Side-chain choices in a nanobody against an AlpA family regulator

A tryptophan projecting from a helix was the landmark of this site on the target, an AlpA family transcriptional regulator from Pseudomonadota. The binder was a 121-residue nanobody. All structures and effects on binding described here were computed, and none was tested by experiment.

Target sequence: MHQFDKLPDSAFVRQAQLLGSVLPFSGTTLWRMVKEAKFPSPVKLGAGVTAWRVGTVRAWLREREASAQKVVVGVDS

Starting binder: QVQLVESGGGMVQPGGSLRLSCAASGFTFSYINMHWVRRAPGKGPEWVSTIDSYGIETSYADSVEGRFTISRDNAKNTLYLQMNSLKPEDTALYYCAKEEWDIYKSTIGYWGQGTQVTVSS

Here is the predicted structure of the unmutated complex.
Amino acid sequence: MHQFDKLPDSAFVRQAQLLGSVLPFSGTTLWRMVKEAKFPSPVKLGAGVTAWRVGTVRAWLREREASAQKVVVGVDS
Amino acid sequence: QVQLVESGGGMVQPGGSLRLSCAASGFTFSYINMHWVRRAPGKGPEWVSTIDSYGIETSYADSVEGRFTISRDNAKNTLYLQMNSLKPEDTALYYCAKEEWDIYKSTIGYWGQGTQVTVSS
């Protein structure tokens, strides 16, 4: 069962909750994308926890879906 | 190339208000957590405020909480700091700063030139 789809936008998820099921890339790729500003930066929560707000990840995913839609209809933009 | 350009500084009397702006370019602003940092005369840098890339998670240094409000407009690639109830101790060069990440670690890795805020009667 995919826990991410049930979370509210205000919830936080860590790397392990994203990779494999939500995001199709490795931890190395995730951090390269964060460093290069190709994926949203996480926030630091207390006790050394690094996490992403679910709403931020969903916004990123929607943006990727929109880009894929443009390519499918053959418009080069 | 990363550019951060602060503006909105000036001279103001105690109790006054200023709104700082920071125009960002050269990176995907909407993916990046942003900070305000200040440097008072003769002192090292002091963190003032942070806002996450989504614009919801905010935090403030104790010395400014309740008086300053950080915000951002991702459509305009602009960061803001609304400063109310200004005090002489708020006098400083204010910098807009881009957070940088490397595997589980963040730094304030790039700063603008700063905008001067002077609070005096």
């Amino acid at each position: 069962m995919h826990q991410f789809d049930k979370l509210p936008d205000s919830a936080f998820v860590r790397q392990a909750q994203l990779l494999g099921s939500v995001l199709p890339f490795s931890g190395t790729t995730l951090w390269r994308m964060v460093k290069e500003a190709k994926f949203p930066s996480p926030v630091k929560l207390g006790a050394g926890v690094t996490a992403w707000r679910v709403g931020t990840v969903r916004a990123w995913l929607r943006e990727r879906e929109a880009s894929a839609q443009k390519v499918v209809v053959g418009v080069d933009s | 190339q990363v550019q951060l350009v602060e503006s909105g500084g000036g001279m103001v009397q105690p109790g006054g208000s200023l709104r700082l702006s920071c125009a960002a370019s050269g990176f995907t602003f909407s993916y990046i957590n942003m900070h305000w940092v200040r440097r008072a005369p003769g002192k090292g840098p002091e963190w003032v405020s942070t806002i996450d890339s989504y614009g919801i998670e905010t935090s403030y240094a104790d010395s400014v909480e309740g008086r300053f409000t950080i915000s951002r407009d991702n459509a305009k690639n602009t960061l803001y700091l609304q400063m109310n109830s200004l005090k002489p101790e708020d006098t400083a060069l204010y910098y807009c700063a881009k957070e940088e990440w490397d595997i589980y670690k963040s730094t304030i890795g790039y700063w603008g030139q700063g905008t001067q805020v002077t609070v005096s009667s």

Numbering ran sequentially along each chain rather than by an antibody scheme. In the starting model, the binder's CDR3 loop gathered around that tryptophan, target Trp31. CDR1 followed the target's Ala37 to Pro42 loop, and CDR2 faced its Phe12, Arg53 and Thr56. Each mutant carried one substitution in the template, meaning the best binder so far, and was compared with it.

Mutant 1. Introducing p.Ile103Phe into the binder left its predicted affinity about the same. In CDR3, isoleucine and phenylalanine both rested against target Trp31, although binder Tyr104 lost its contact with target Thr50. The aromatic ring apparently offered no net advantage, and isoleucine stayed.

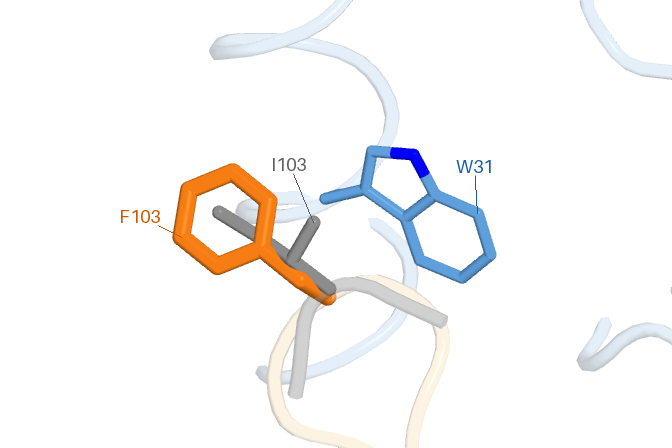
The p.Ile103Phe substitution beside target Trp31, with the old side chain in gray, the new one in orange and the target residue in blue. Dashes in these pictures mark polar contacts in a single prediction; the text goes by what most predictions agree on, which may be fewer bonds.

Mutant 2. The p.Tyr54Asn form was predicted to grip the target about as tightly as the template. The CDR2 tyrosine had lain against target Gly55 and Thr56, whereas asparagine hydrogen-bonded to Thr56. The polar contact may have offset the lost packing, and the template was unchanged.

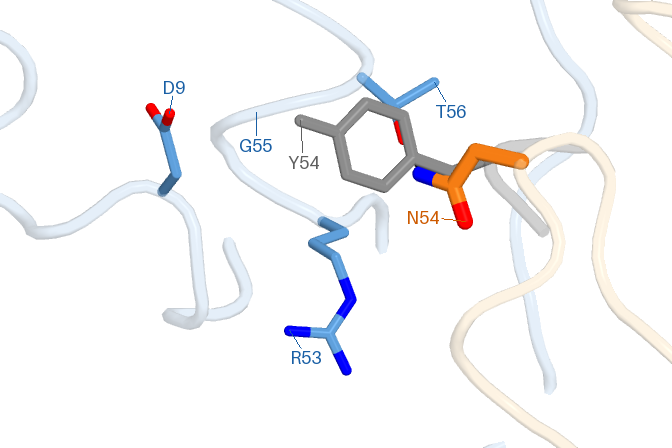
The p.Tyr54Asn substitution with target Asp9, Arg53, Gly55 and Thr56.

Mutant 3. Following p.Glu57Leu, the modeled complex showed improved binding. The CDR2 glutamate had touched target Phe12 and formed a salt bridge with target Arg53. Leucine kept Phe12, gave up Arg53 and reached target Val43, while binder Tyr54 lost contact with target Gly55. Covering this nonpolar patch was probably worth more than the charge pair. This mutant became the template.

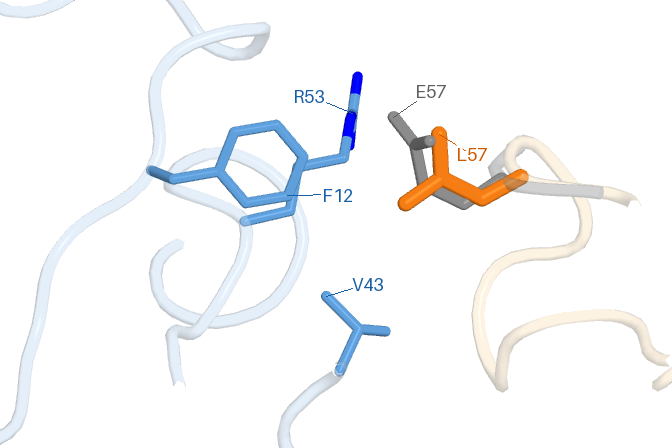
The p.Glu57Leu substitution with target Phe12, Val43 and Arg53.

Mutant 4. In the presence of p.Tyr31Glu, predicted binding appeared greatly diminished. The CDR1 tyrosine had nestled against target residues Ala37 to Pro40 and Trp60, hydrogen-bonding to target Glu63 and, through its backbone, to target Ser41. The mutant could not be placed reliably on the target. Glutamate lacked the broad ring and may also have been repelled by Glu63. Tyrosine was retained.

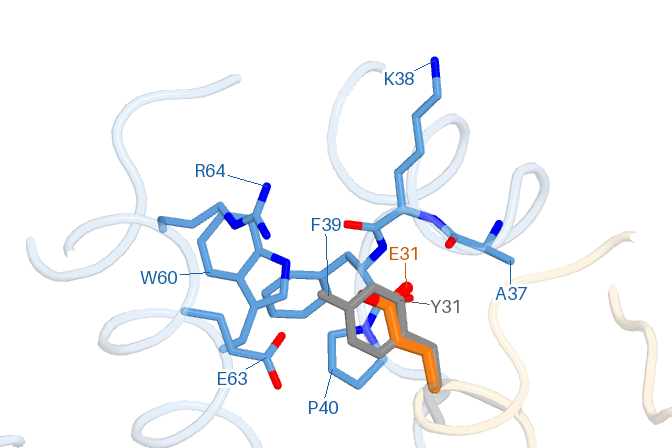
The p.Tyr31Glu mutant laid onto the template's pose, with target Ala37 to Pro40, Trp60, Glu63 and Arg64.

Mutant 5. Introducing p.Ile103Gly decreased the binder's predicted affinity. Glycine scarcely reached target Trp31, where isoleucine had packed. Binder Tyr104 lost its contacts with target Gln15 and Thr50, and binder Thr28 its hydrogen bond to target Ala37. A new salt bridge from binder Asp102 to target Lys35 and a contact from binder Trp101 to target Ser41 did not compensate. A bulky side chain here probably both covered Trp31 and steadied CDR3, and the template kept isoleucine.

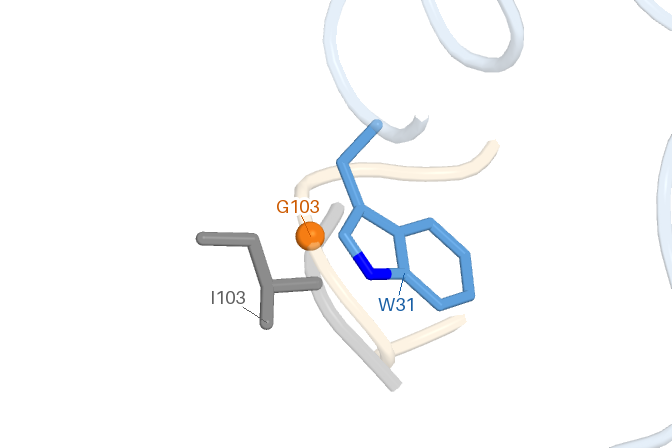
The p.Ile103Gly substitution beside target Trp31.

Mutant 6. The p.Ser53Ile form was predicted to grip the target less tightly and was set aside. Both residues at this CDR2 position only grazed target Pro40, Ser41 and Thr56. Binder Tyr54 gained a hydrogen bond to target Thr56, while binder Thr28 lost its bond to target Ala37. The branched side chain may have nudged the loops, but its own contacts did not explain the decline.

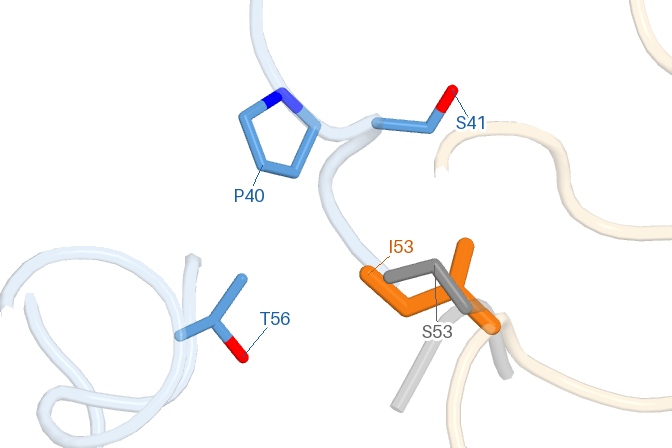
The p.Ser53Ile substitution with target Pro40, Ser41 and Thr56.

Mutant 7. Following p.Glu99Ser, the complex showed severely impaired predicted binding. The CDR3 glutamate had only brushed target Ser41 and Pro42, yet serine left the binder without a dependable position on the target. Such light contacts could not account for the loss, so Glu99 perhaps supported the shape of the loop. It stayed in the template.

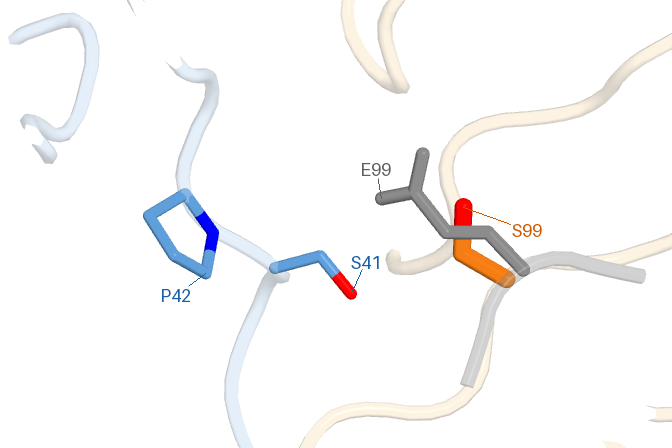
The p.Glu99Ser substitution with target Ser41 and Pro42.

Mutant 8. In the presence of p.Ser30Arg, computed binding appeared enhanced. The CDR1 serine had made no lasting contact, whereas arginine formed a salt bridge with target Glu63. Its length and positive charge likely added an interaction that serine could not make. This mutant became the template, carrying Arg30 and Leu57.

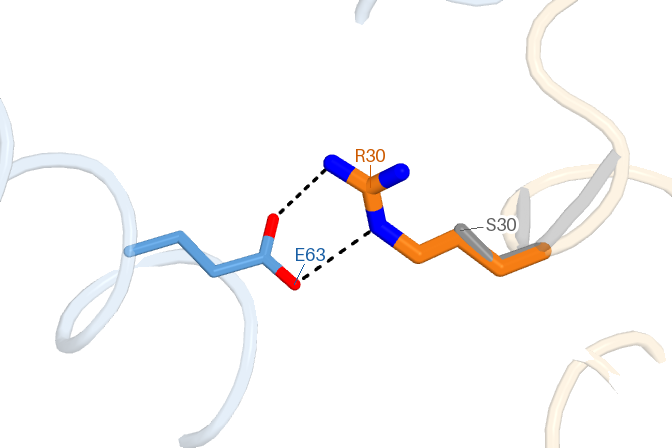
The p.Ser30Arg substitution beside target Glu63.

Mutant 9. Introducing p.Tyr54His increased the binder's predicted affinity. In this template, tyrosine had leaned on target Arg53 and Thr56. Histidine kept Thr56 and met target Ala59, while binder Ile56 took up contact with Arg53. A compact ring may have fitted this helix better than tyrosine while offering more packing surface than asparagine. His54 joined the template.

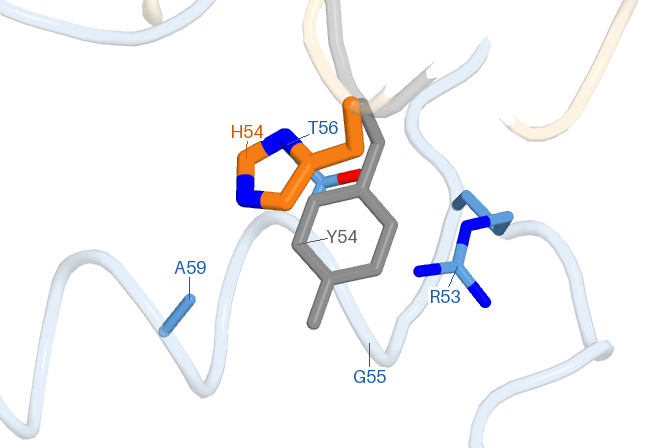
The p.Tyr54His substitution with target Arg53, Gly55, Thr56 and Ala59.

Mutant 10. The p.Trp101Tyr form was predicted to grip the target far less tightly. The CDR3 tryptophan had spanned target Trp31, Val34, Pro42, Lys44 and Thr50, but with tyrosine no convincing arrangement of the complex emerged. A single ring with a polar tip presumably could not replace the broad indole. Tryptophan was retained.

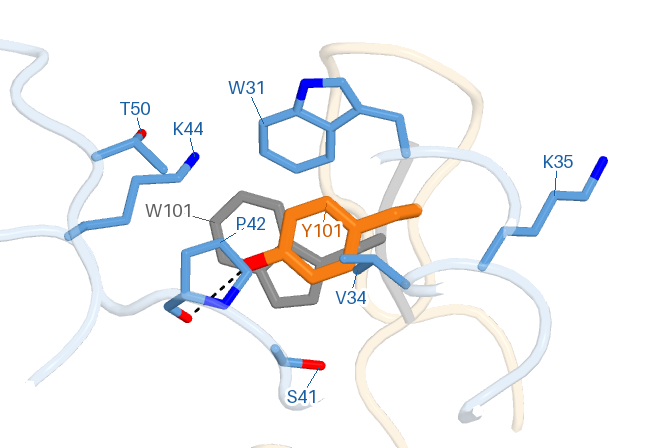
The p.Trp101Tyr substitution with target residues including Trp31, Val34, Pro42, Lys44 and Thr50.

Mutant 11. Following p.Trp101Ser, the modeled complex showed greatly impaired binding. In place of tryptophan's extensive packing, serine made only glancing contact with target Val34, Lys35, Ser41 and Pro42. Binder Tyr104 also lost its hold on target Gln15, Trp31 and Thr50, suggesting that the indole helped seat the rest of CDR3. The template stood.

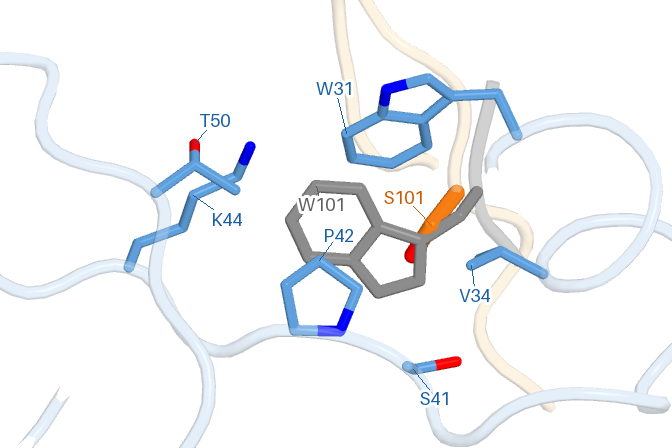
The p.Trp101Ser substitution with target Trp31, Val34, Ser41, Pro42, Lys44 and Thr50.

Mutant 12. In the presence of p.Arg30Gly, predicted binding appeared diminished. The salt bridge to target Glu63 disappeared, and glycine formed no stable contact in its place. Serine and glycine had now both fallen below arginine, consistent with a useful charge pair. Arg30 stayed.

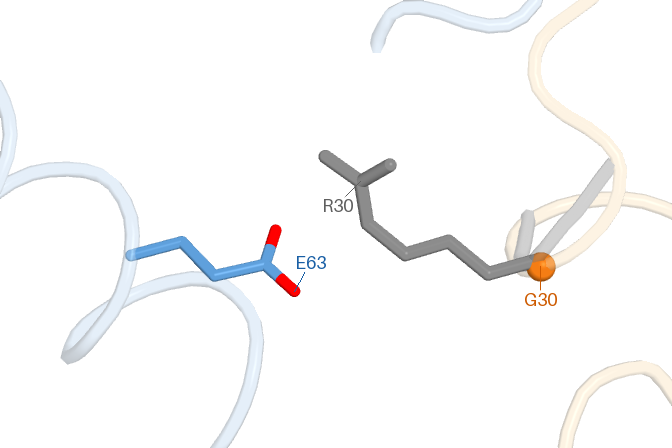
The p.Arg30Gly substitution beside target Glu63.

Mutant 13. Introducing p.Leu57Ile left the binder's computed affinity essentially unchanged. Isoleucine covered target Phe12 and Val43 as leucine had, and also touched target Arg53. The patch seemed to accept either nonpolar isomer, and leucine was kept.

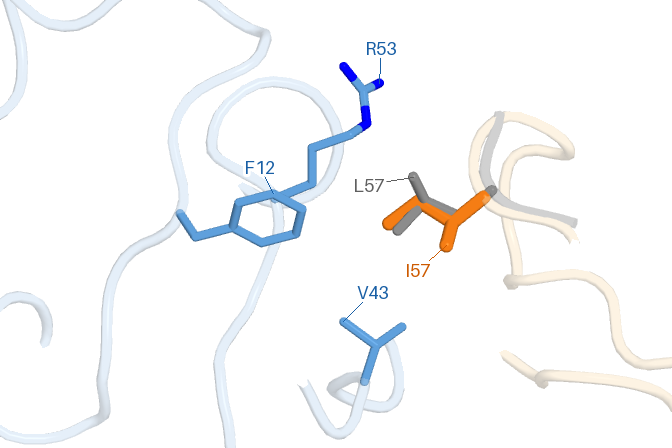
The p.Leu57Ile substitution with target Phe12, Val43 and Arg53.

Mutant 14. The p.Tyr31Arg form was predicted to hold the target far more weakly. Tyrosine had fitted against the target's loop and Trp60, with hydrogen bonds in this template to both target Glu63 and Arg64. Arginine yielded no trustworthy placement, despite a charge complementary to Glu63. Since either charge fared poorly here, the aromatic ring probably mattered, and tyrosine remained.

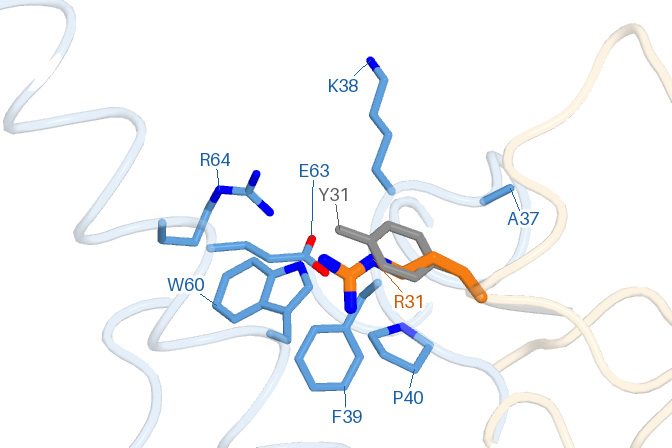
The p.Tyr31Arg mutant laid onto the template's pose, with target Ala37 to Pro40, Trp60, Glu63 and Arg64.

Mutant 15. Following p.Ser106Ala, the modeled complex showed much the same binding. The CDR3 serine's hydrogen bond to target Lys44 was lost, and alanine found no steady partner. The backbone of binder Tyr104 bonded to Lys44 instead, which may have balanced the loss. The template kept serine.

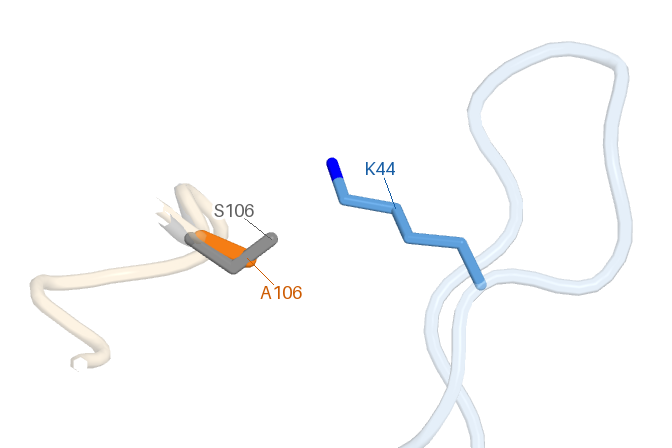
The p.Ser106Ala substitution beside target Lys44.

Mutant 16. In the presence of p.Thr28Trp, computed binding appeared diminished. The CDR1 threonine had sat against target Ala37 and hydrogen-bonded to its backbone. Tryptophan merely skimmed target Ala37 and Ser77, and binder Tyr31 lost its own contact with Ala37. The indole was probably too bulky for a place that suited a small hydroxyl-bearing residue. Threonine stayed.

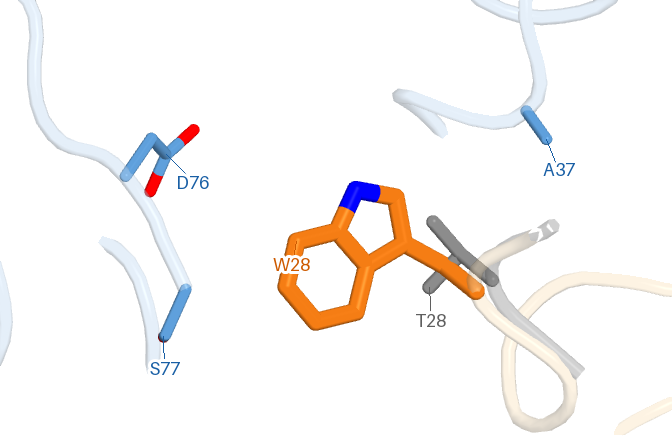
The p.Thr28Trp substitution with target Ala37, Asp76 and Ser77.

The best design was mutant 9, which combined p.Ser30Arg, p.Tyr54His and p.Glu57Leu. Its predicted binding was far better than that of the starting binder, and its interface was modeled with confidence.

Final binder: QVQLVESGGGMVQPGGSLRLSCAASGFTFRYINMHWVRRAPGKGPEWVSTIDSHGILTSYADSVEGRFTISRDNAKNTLYLQMNSLKPEDTALYYCAKEEWDIYKSTIGYWGQGTQVTVSS

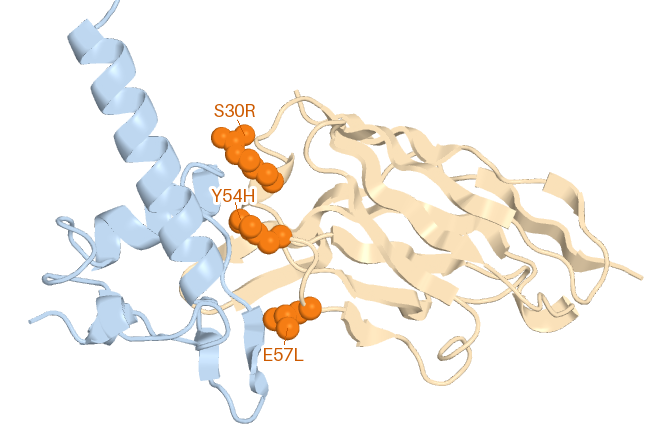
The whole final complex, with the target in pale blue, the binder in pale orange and the side chains that differ from the start as orange spheres.

Overall, the predictions favored two aromatic anchors on the binder: Tyr31 against the target's Ala37 to Ser41 stretch and Trp60, and Trp101 among target Trp31, Val34 and Pro42. Around them, they favored arginine at binder position 30 for target Glu63, histidine at 54 for target Thr56 and Ala59, leucine or isoleucine at 57 for target Phe12 and Val43, and a bulky nonpolar residue at 103 for target Trp31. They also favored keeping binder Glu99 despite its sparse contacts, while position 106 accepted serine or alanine. The changes to avoid were charge at binder position 31, smaller residues at 101, glycine at 30 or 103, and added bulk at 28 or 53.